The starting design was an 87-residue minibinder that laid its second and third helices against a helical face of an actinomycete RNA polymerase sigma-70 factor of the ECF subfamily.

Target sequence: MVGMSKGSAAEDAVSELYRSCYARLVGVVALAAQSRVDGEECVQEAFLKLLGRWDHVSRLESPEIWVRTVAFRLLSNRRRKARNAVRALLRHGPAPAEPEPSADRVDVAHALRRLSLGQRQVVVMHHLLGLGVEEIAGALQIAPGTVKSRLSRGRAVLAELLPQEASHA

Starting binder sequence: SSFEGSGYTEEEAEEIIKETIREQKKEKRKQLKLAKSGKITKEEAAERMNDFTAELMKVPARLGNKARKKLNYKIMRVNREFREGIN

A model of the two together, with the target as the first chain:
């Protein structure tokens, strides 16, 4: 006798949304996180937040976009929280992304591993999801200048690691 | 005091969590068996587990905040076990 039969239209709608887009959302968020576990946690937590907010979210243009936005914001908050904890303990700011062990220039996934989480998140949102700078800034609650700076640095790293059309011009 | 969405006691909420996870693990084993025997593809098994989890989301909606988060964490863990087992 699990889940007493007290379902609502909201519960049915959230269940249907989960069915239709969970895996796709995990794919993009996990790519940004470079961790399937982190991607799953952020997306699942976003759906958990949706369960209490369906009446509001259903009036927006796209509940799926709302879930995606919340998942990326949760990922961004994890990075900020980890960075602030290190800074408070050691008086050192987090280092810029450092190269992992020598990675080949053979594919996009390896190149993305070289980016900091913040750079990778905005690169994925902009180039894979097609979001503009202002949309990303709003979604992550950061300044547009920060988005531009992360995109610029992320693109420079990618240009050095991927096939050579741009790097030889 | 009371859990959001229902008024279950903590003991009732814990029993709901245990039963929900028991049913999810049963479904995980079923889909792994079907995929490993070749009766369905790995992709089809994953889709069926996603569909099952979509229905499970109704259960956390009926629980108070602490129980809801606990159940959601456990649901995610079983789904990760499924993905590890299917590969």

Along binder helix 2, Asp51 and Glu55 formed salt bridges with target Arg19, while Lys58 and Arg62 paired with target Asp12 and Glu11. Among these charges, binder Thr53, Ala54 and Met57 gathered around target Tyr18, and Ala61 touched target Glu11 and Leu51. Helix 3 ran past target Leu48, Gln44, Glu41 and Glu40.

Nothing was measured in a laboratory: all structures and outcomes were computed predictions. Each mutant carried replacements in the binder and was compared with the best design so far, called the template.

## Mutant 1: Met76Phe

With Met76Phe on the binder, predicted affinity fell far below that of the template. Met76, on helix 3, had rested against target Glu41 and Gln44, and the mutant could not be placed reliably on the target. A rigid ring may have been unable to follow a surface that suited the flexible methionine.

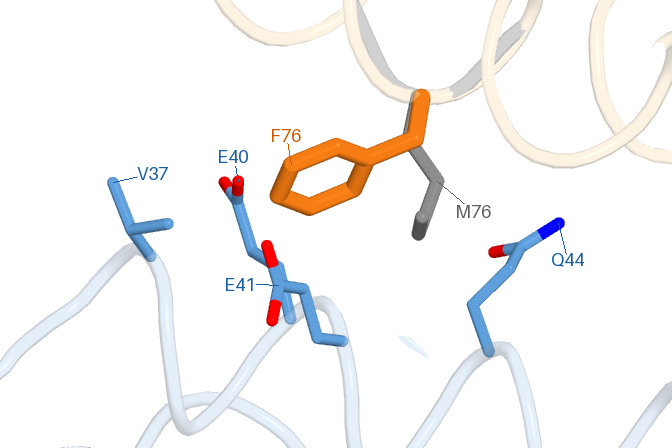
Met76Phe overlaid on the earlier pose, with the old side chain in gray, the new one in orange, and target Val37, Glu40, Glu41 and Gln44 in blue. Dashes in these pictures mark polar contacts in a single prediction; the discussion ignores those that don't recur across predictions.

## Mutant 2: Arg80Met

Against the target, Arg80Met was predicted to perform much worse than the template. Arg80 had touched target Val37, close to the acidic Glu40 and Glu41. No dependable complex emerged with methionine, which could supply nonpolar contact but no charge, suggesting that a positive group mattered in this part of helix 3.

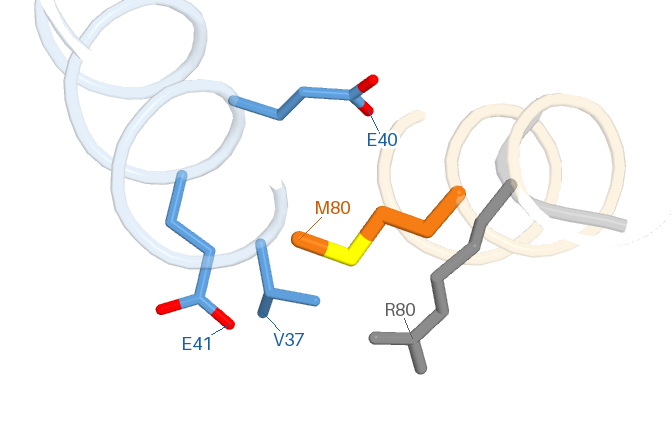
Arg80Met with target Val37, Glu40 and Glu41.

## Mutant 3: Lys58Glu

For modelled binding, Lys58Glu was severely detrimental. The helix 2 lysine had lain against target Glu11 and Asp12, forming a salt bridge with the latter. The mutant's position was uncertain, but reversing the charge would be expected to turn that attraction into repulsion.

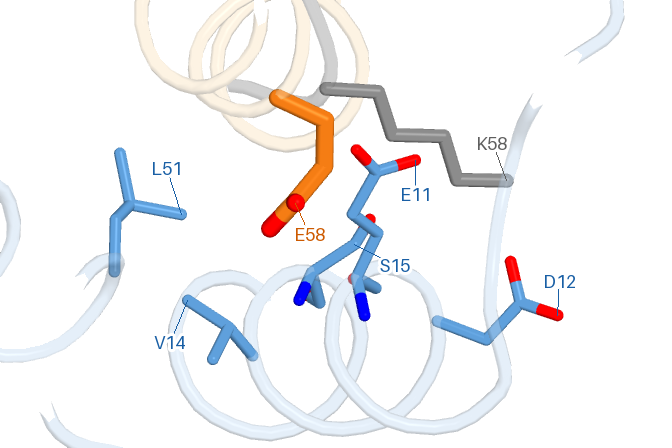
Lys58Glu overlaid on the earlier pose, near target Glu11, Asp12 and Ser15.

## Mutant 4: Lys58His

The computed verdict on Lys58His was a large loss, with no clear binding arrangement. Histidine is shorter than lysine and mostly uncharged at neutral pH, making it a poor partner for target Asp12. Removing the positive charge thus appeared costly even without reversing it.

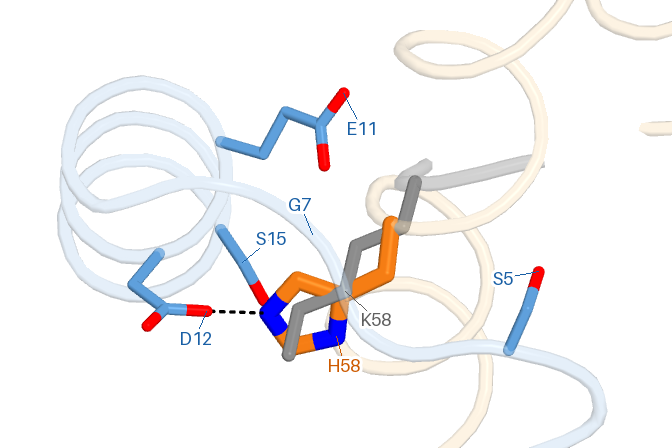
Lys58His with target Glu11, Asp12 and Ser15.

## Mutant 5: Arg68Tyr and Asn72Tyr

Judged against the template, Arg68Tyr with Asn72Tyr conferred greatly diminished predicted binding. On helix 3, Arg68 had leaned on target Leu48, and Asn72 had hydrogen-bonded to target Gln44. Two bulky rings may have crowded this stretch and broken that bond, although the unresolved complex and the paired replacements left the cause open.

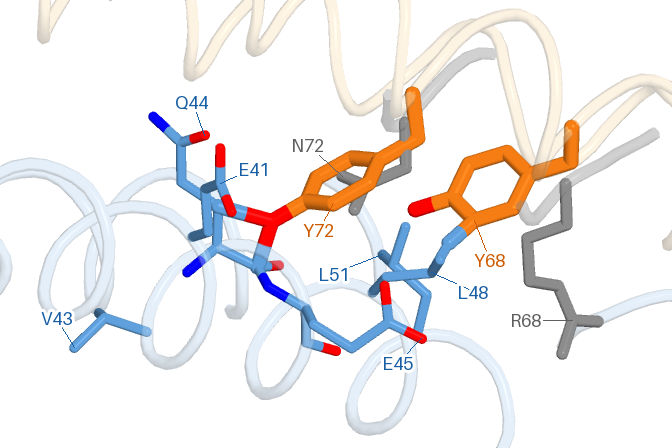
Arg68Tyr and Asn72Tyr with target Gln44, Leu48 and Leu51.

## Mutant 6: Ala54Phe

With Ala54Phe, expected affinity decreased relative to the template. Ala54 had nestled against target Tyr18 and Arg19, its backbone hydrogen-bonded to target Ser15. The mutant had no trustworthy placement, and so close an approach of helix 2 probably left little room for a phenyl ring.

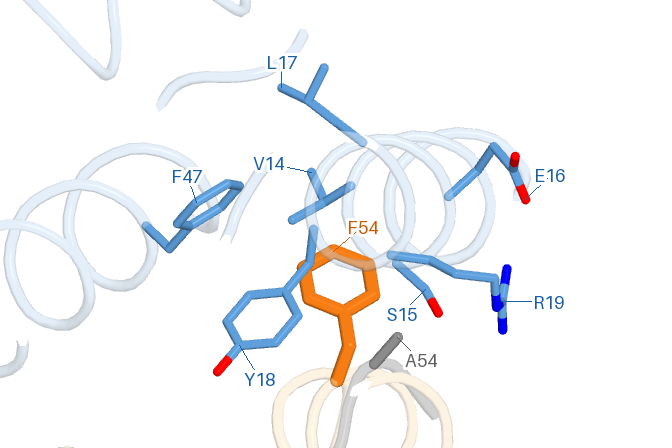
Ala54Phe overlaid on the earlier pose, near target Ser15, Tyr18, Arg19 and Phe47.

## Mutant 7: Lys58Tyr

The Lys58Tyr mutant performed far worse than the template in the prediction, and its orientation was unsettled. Tyrosine offers a broad packing surface but cannot form a salt bridge with target Asp12. Like glutamate and histidine before it, it pointed to a need for positive charge here.

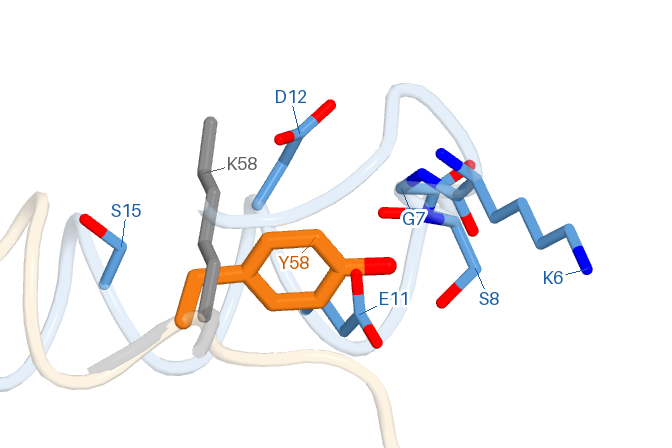
Lys58Tyr overlaid on the earlier pose, near target Glu11, Asp12 and Ser15.

## Mutant 8: Asp51Glu

For predicted binding, Asp51Glu was strongly detrimental. Asp51 had formed one of the two salt bridges from helix 2 to target Arg19. Glutamate preserved the charge and added only a methylene group, yet yielded no convincing complex. Reach may have mattered, but the contacts did not explain so large a loss.

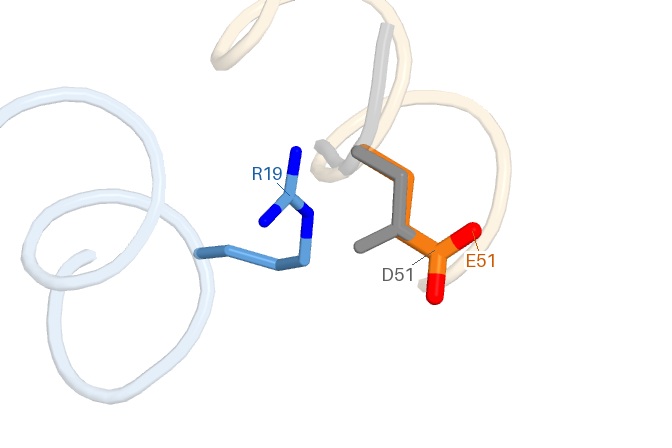
Asp51Glu with target Arg19.

## Mutant 9: Ala61Met

For Ala61Met, the computed verdict was a large gain. The helix 2 alanine had touched only target Glu11 and Leu51, whereas methionine kept both and also reached Ala10 and Val14. The binder shifted, bringing its Pro60 and Arg68 against target Leu51 and its Arg62 into closer contact with Glu11.

The long, flexible, nonpolar side chain probably filled a hydrophobic recess that alanine had left largely empty. This mutant became the template.

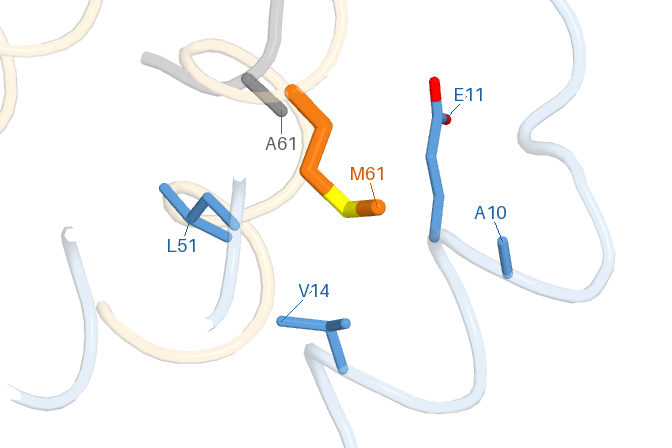
Ala61Met with target Ala10, Glu11, Val14 and Leu51.

## Mutant 10: Arg68Glu and Asn79Gln

Compared with the new template, Arg68Glu with Asn79Gln gave much weaker modelled binding. Arg68 had stretched over target Leu48 and Leu51, while Asn79, further along helix 3, had only grazed Tyr18. No reliable arrangement remained. A shorter, negative side chain at 68 may have covered the leucines poorly, but neither replacement was tested alone.

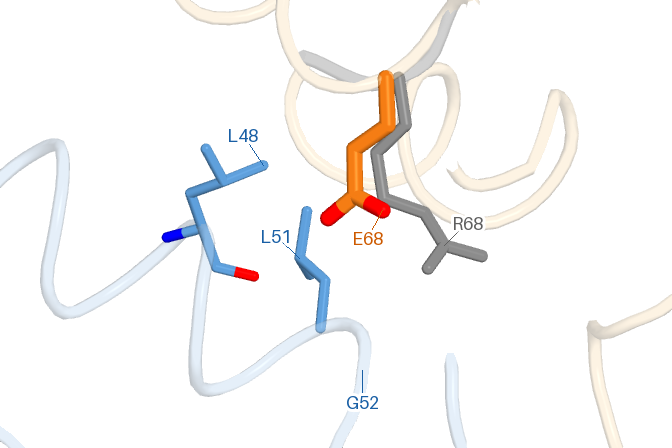
Arg68Glu overlaid on the earlier pose, near target Leu48, Leu51 and Gly52.

## Mutant 11: Glu55Trp and Lys58Gln

With Glu55Trp and Lys58Gln, predicted affinity dropped far below the template's. Glu55 had paired with target Arg19, and Lys58 with Asp12 while also touching Glu11 and Ser15. The mutant could not be positioned with confidence. Neutral side chains would forfeit both salt bridges, though the cost of each could not be separated.

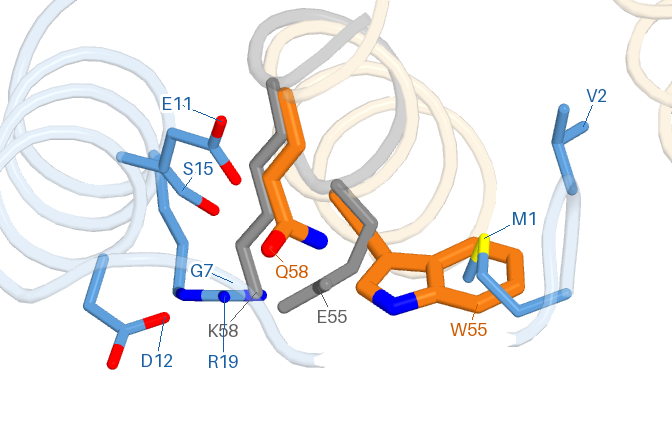
Glu55Trp and Lys58Gln overlaid on the earlier pose, near target Glu11, Asp12, Ser15 and Arg19.

## Mutant 12: Ala54Gln and Arg62Trp

Against the target, Ala54Gln with Arg62Trp was computed to fare far worse than the template. One replacement added bulk where alanine had fitted against target Tyr18 and Arg19, and the other removed the charge that had paired with target Glu11. Either or both could have accounted for the poorly defined complex.

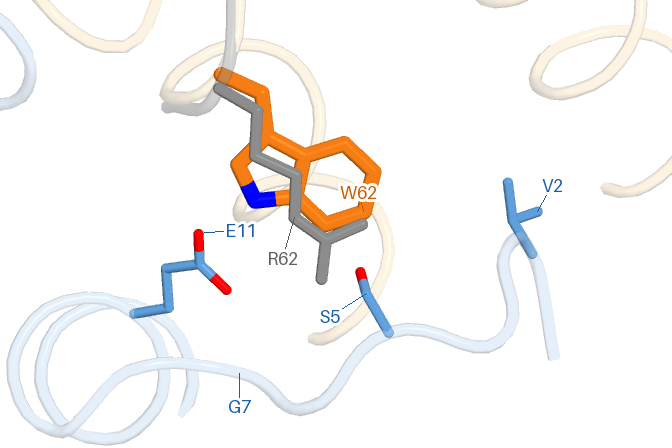
Arg62Trp overlaid on the earlier pose, near target Val2, Ser5, Gly7 and Glu11.

## Mutant 13: Met76Phe

Made now in the template carrying Met61, Met76Phe was again highly detrimental to predicted binding. Met76 had still lain against target Glu41 and Gln44, and phenylalanine once more left the binder without a credible placement. Better packing on helix 2 apparently did not compensate for a ring here.

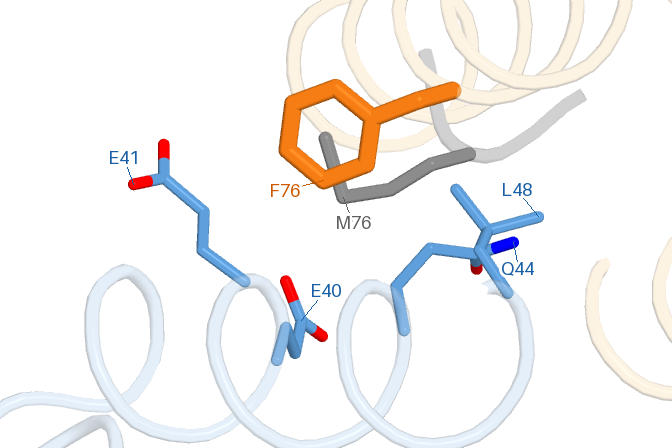
Met76Phe with target Glu40, Glu41, Gln44 and Leu48.

## Mutant 14: Glu55Asp and Leu56Arg

The prediction for Glu55Asp with Leu56Arg was a heavy loss, with no well-defined complex. Glu55 had bridged to target Arg19, which the shorter aspartate might have struggled to reach. Leu56 had made no lasting target contact, so a charge there might instead have disturbed the binder's own packing. The pair did not distinguish these explanations.

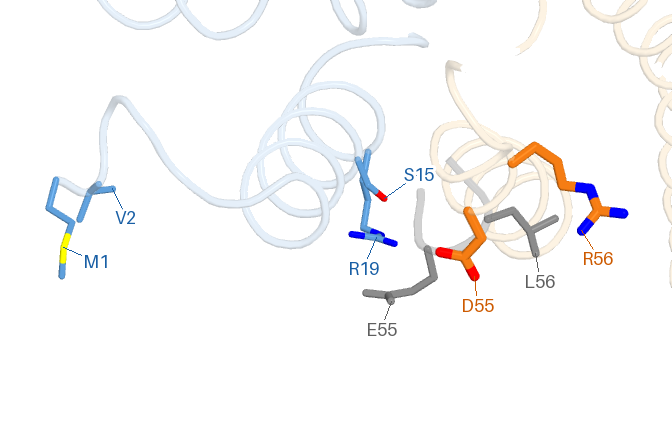
Glu55Asp and Leu56Arg with target Met1, Val2, Ser15 and Arg19.

## Mutant 15: Glu10Leu and Pro60Val

Judged against the template, Glu10Leu with Pro60Val conferred improved predicted binding. Binder position 10, on helix 1, had no persistent target contact before or after, and Val60 touched target Leu51 as proline had. Elsewhere, binder Ala54 gained packing against target Ser15 and binder Arg83 against Arg36, while binder Arg80 lost a salt bridge to Glu40.

These changes did not clearly explain the gain. Replacing proline restores a backbone hydrogen-bond donor and may have steadied helix 2, but neither replacement could be credited alone. Both were carried into the template.

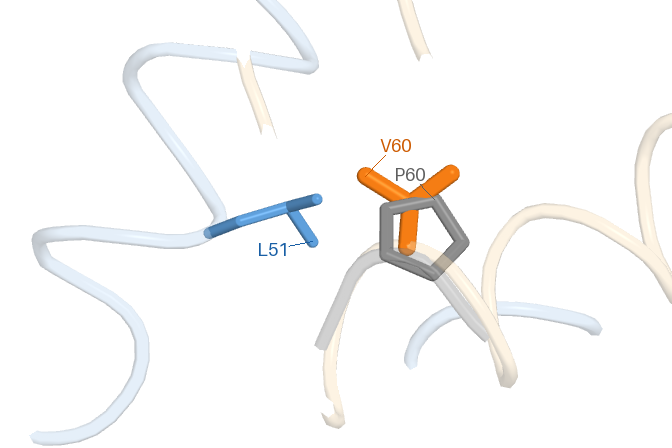
Pro60Val with target Leu51.

## Mutant 16: Met61Glu

With Met61Glu, computed affinity decreased steeply relative to the template. Met61 had by then been in contact with target Ala10, Glu11, Val14, Leu51 and Trp54, and the mutant found no dependable fit. A carboxylate would be costly to bury among nonpolar groups and beside Glu11, supporting the view that this site favored hydrophobic bulk.

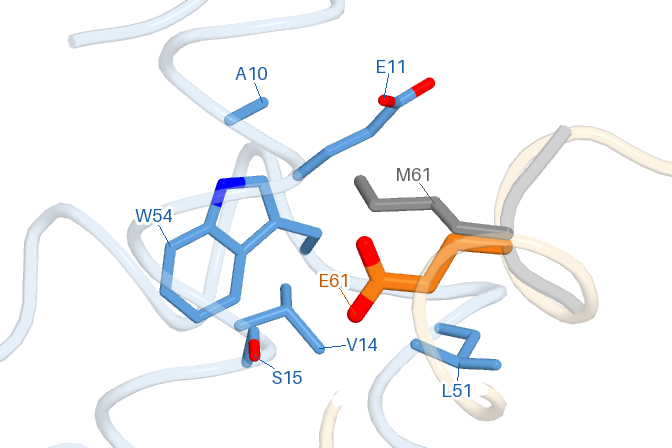
Met61Glu overlaid on the earlier pose, near target Ala10, Glu11, Val14, Leu51 and Trp54.

## The final design and the target's preferences

The best design was mutant 15, which carried Glu10Leu, Pro60Val and Ala61Met. Its interface was modelled with confidence, and its predicted binding was far better than that of the starting design.

Final binder sequence: SSFEGSGYTLEEAEEIIKETIREQKKEKRKQLKLAKSGKITKEEAAERMNDFTAELMKVVMRLGNKARKKLNYKIMRVNREFREGIN

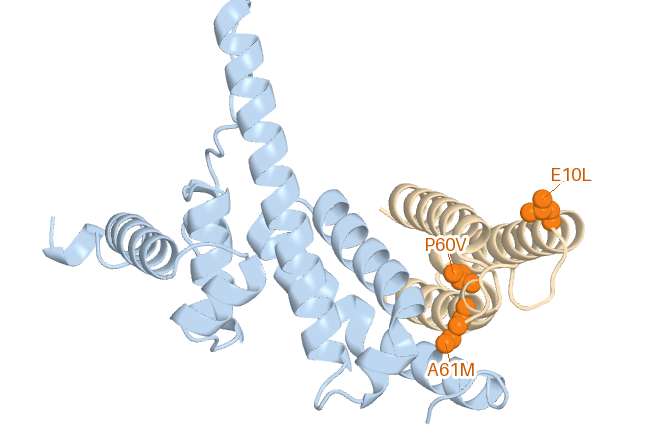
The whole final complex, with the target in pale blue, the binder in pale orange and the side chains that differ from the start as orange spheres.

The predictions favored a nonpolar center bordered by complementary charges. The clearest preference was for a long hydrophobic side chain at binder position 61, where methionine reached target Ala10, Val14, Leu51 and Trp54. Binder Met57 and Val60 added cover over Leu51, and a small residue at 54 appeared to let helix 2 lie close to target Tyr18.

Around that center, the favored binder kept Asp51 and Glu55 for target Arg19, and the positive Lys58 and Arg62 for target Asp12 and Glu11. On helix 3, it kept Arg68 against target Leu51, the polar Asn72 and flexible Met76 against Gln44, and Arg80 and Arg83 paired with Glu41 and Glu40. The evidence at binder positions 55, 60, 62, 68 and 72 came only from double mutants and was less decisive.

The predictions disfavored an acid at binder position 61, phenylalanine at 54 or 76, loss of positive charge at 58 or 80, and even a longer acid at 51. Every mutant that introduced an aromatic ring fared worse, so added bulk seemed to help where it was flexible and had nonpolar target surface to cover.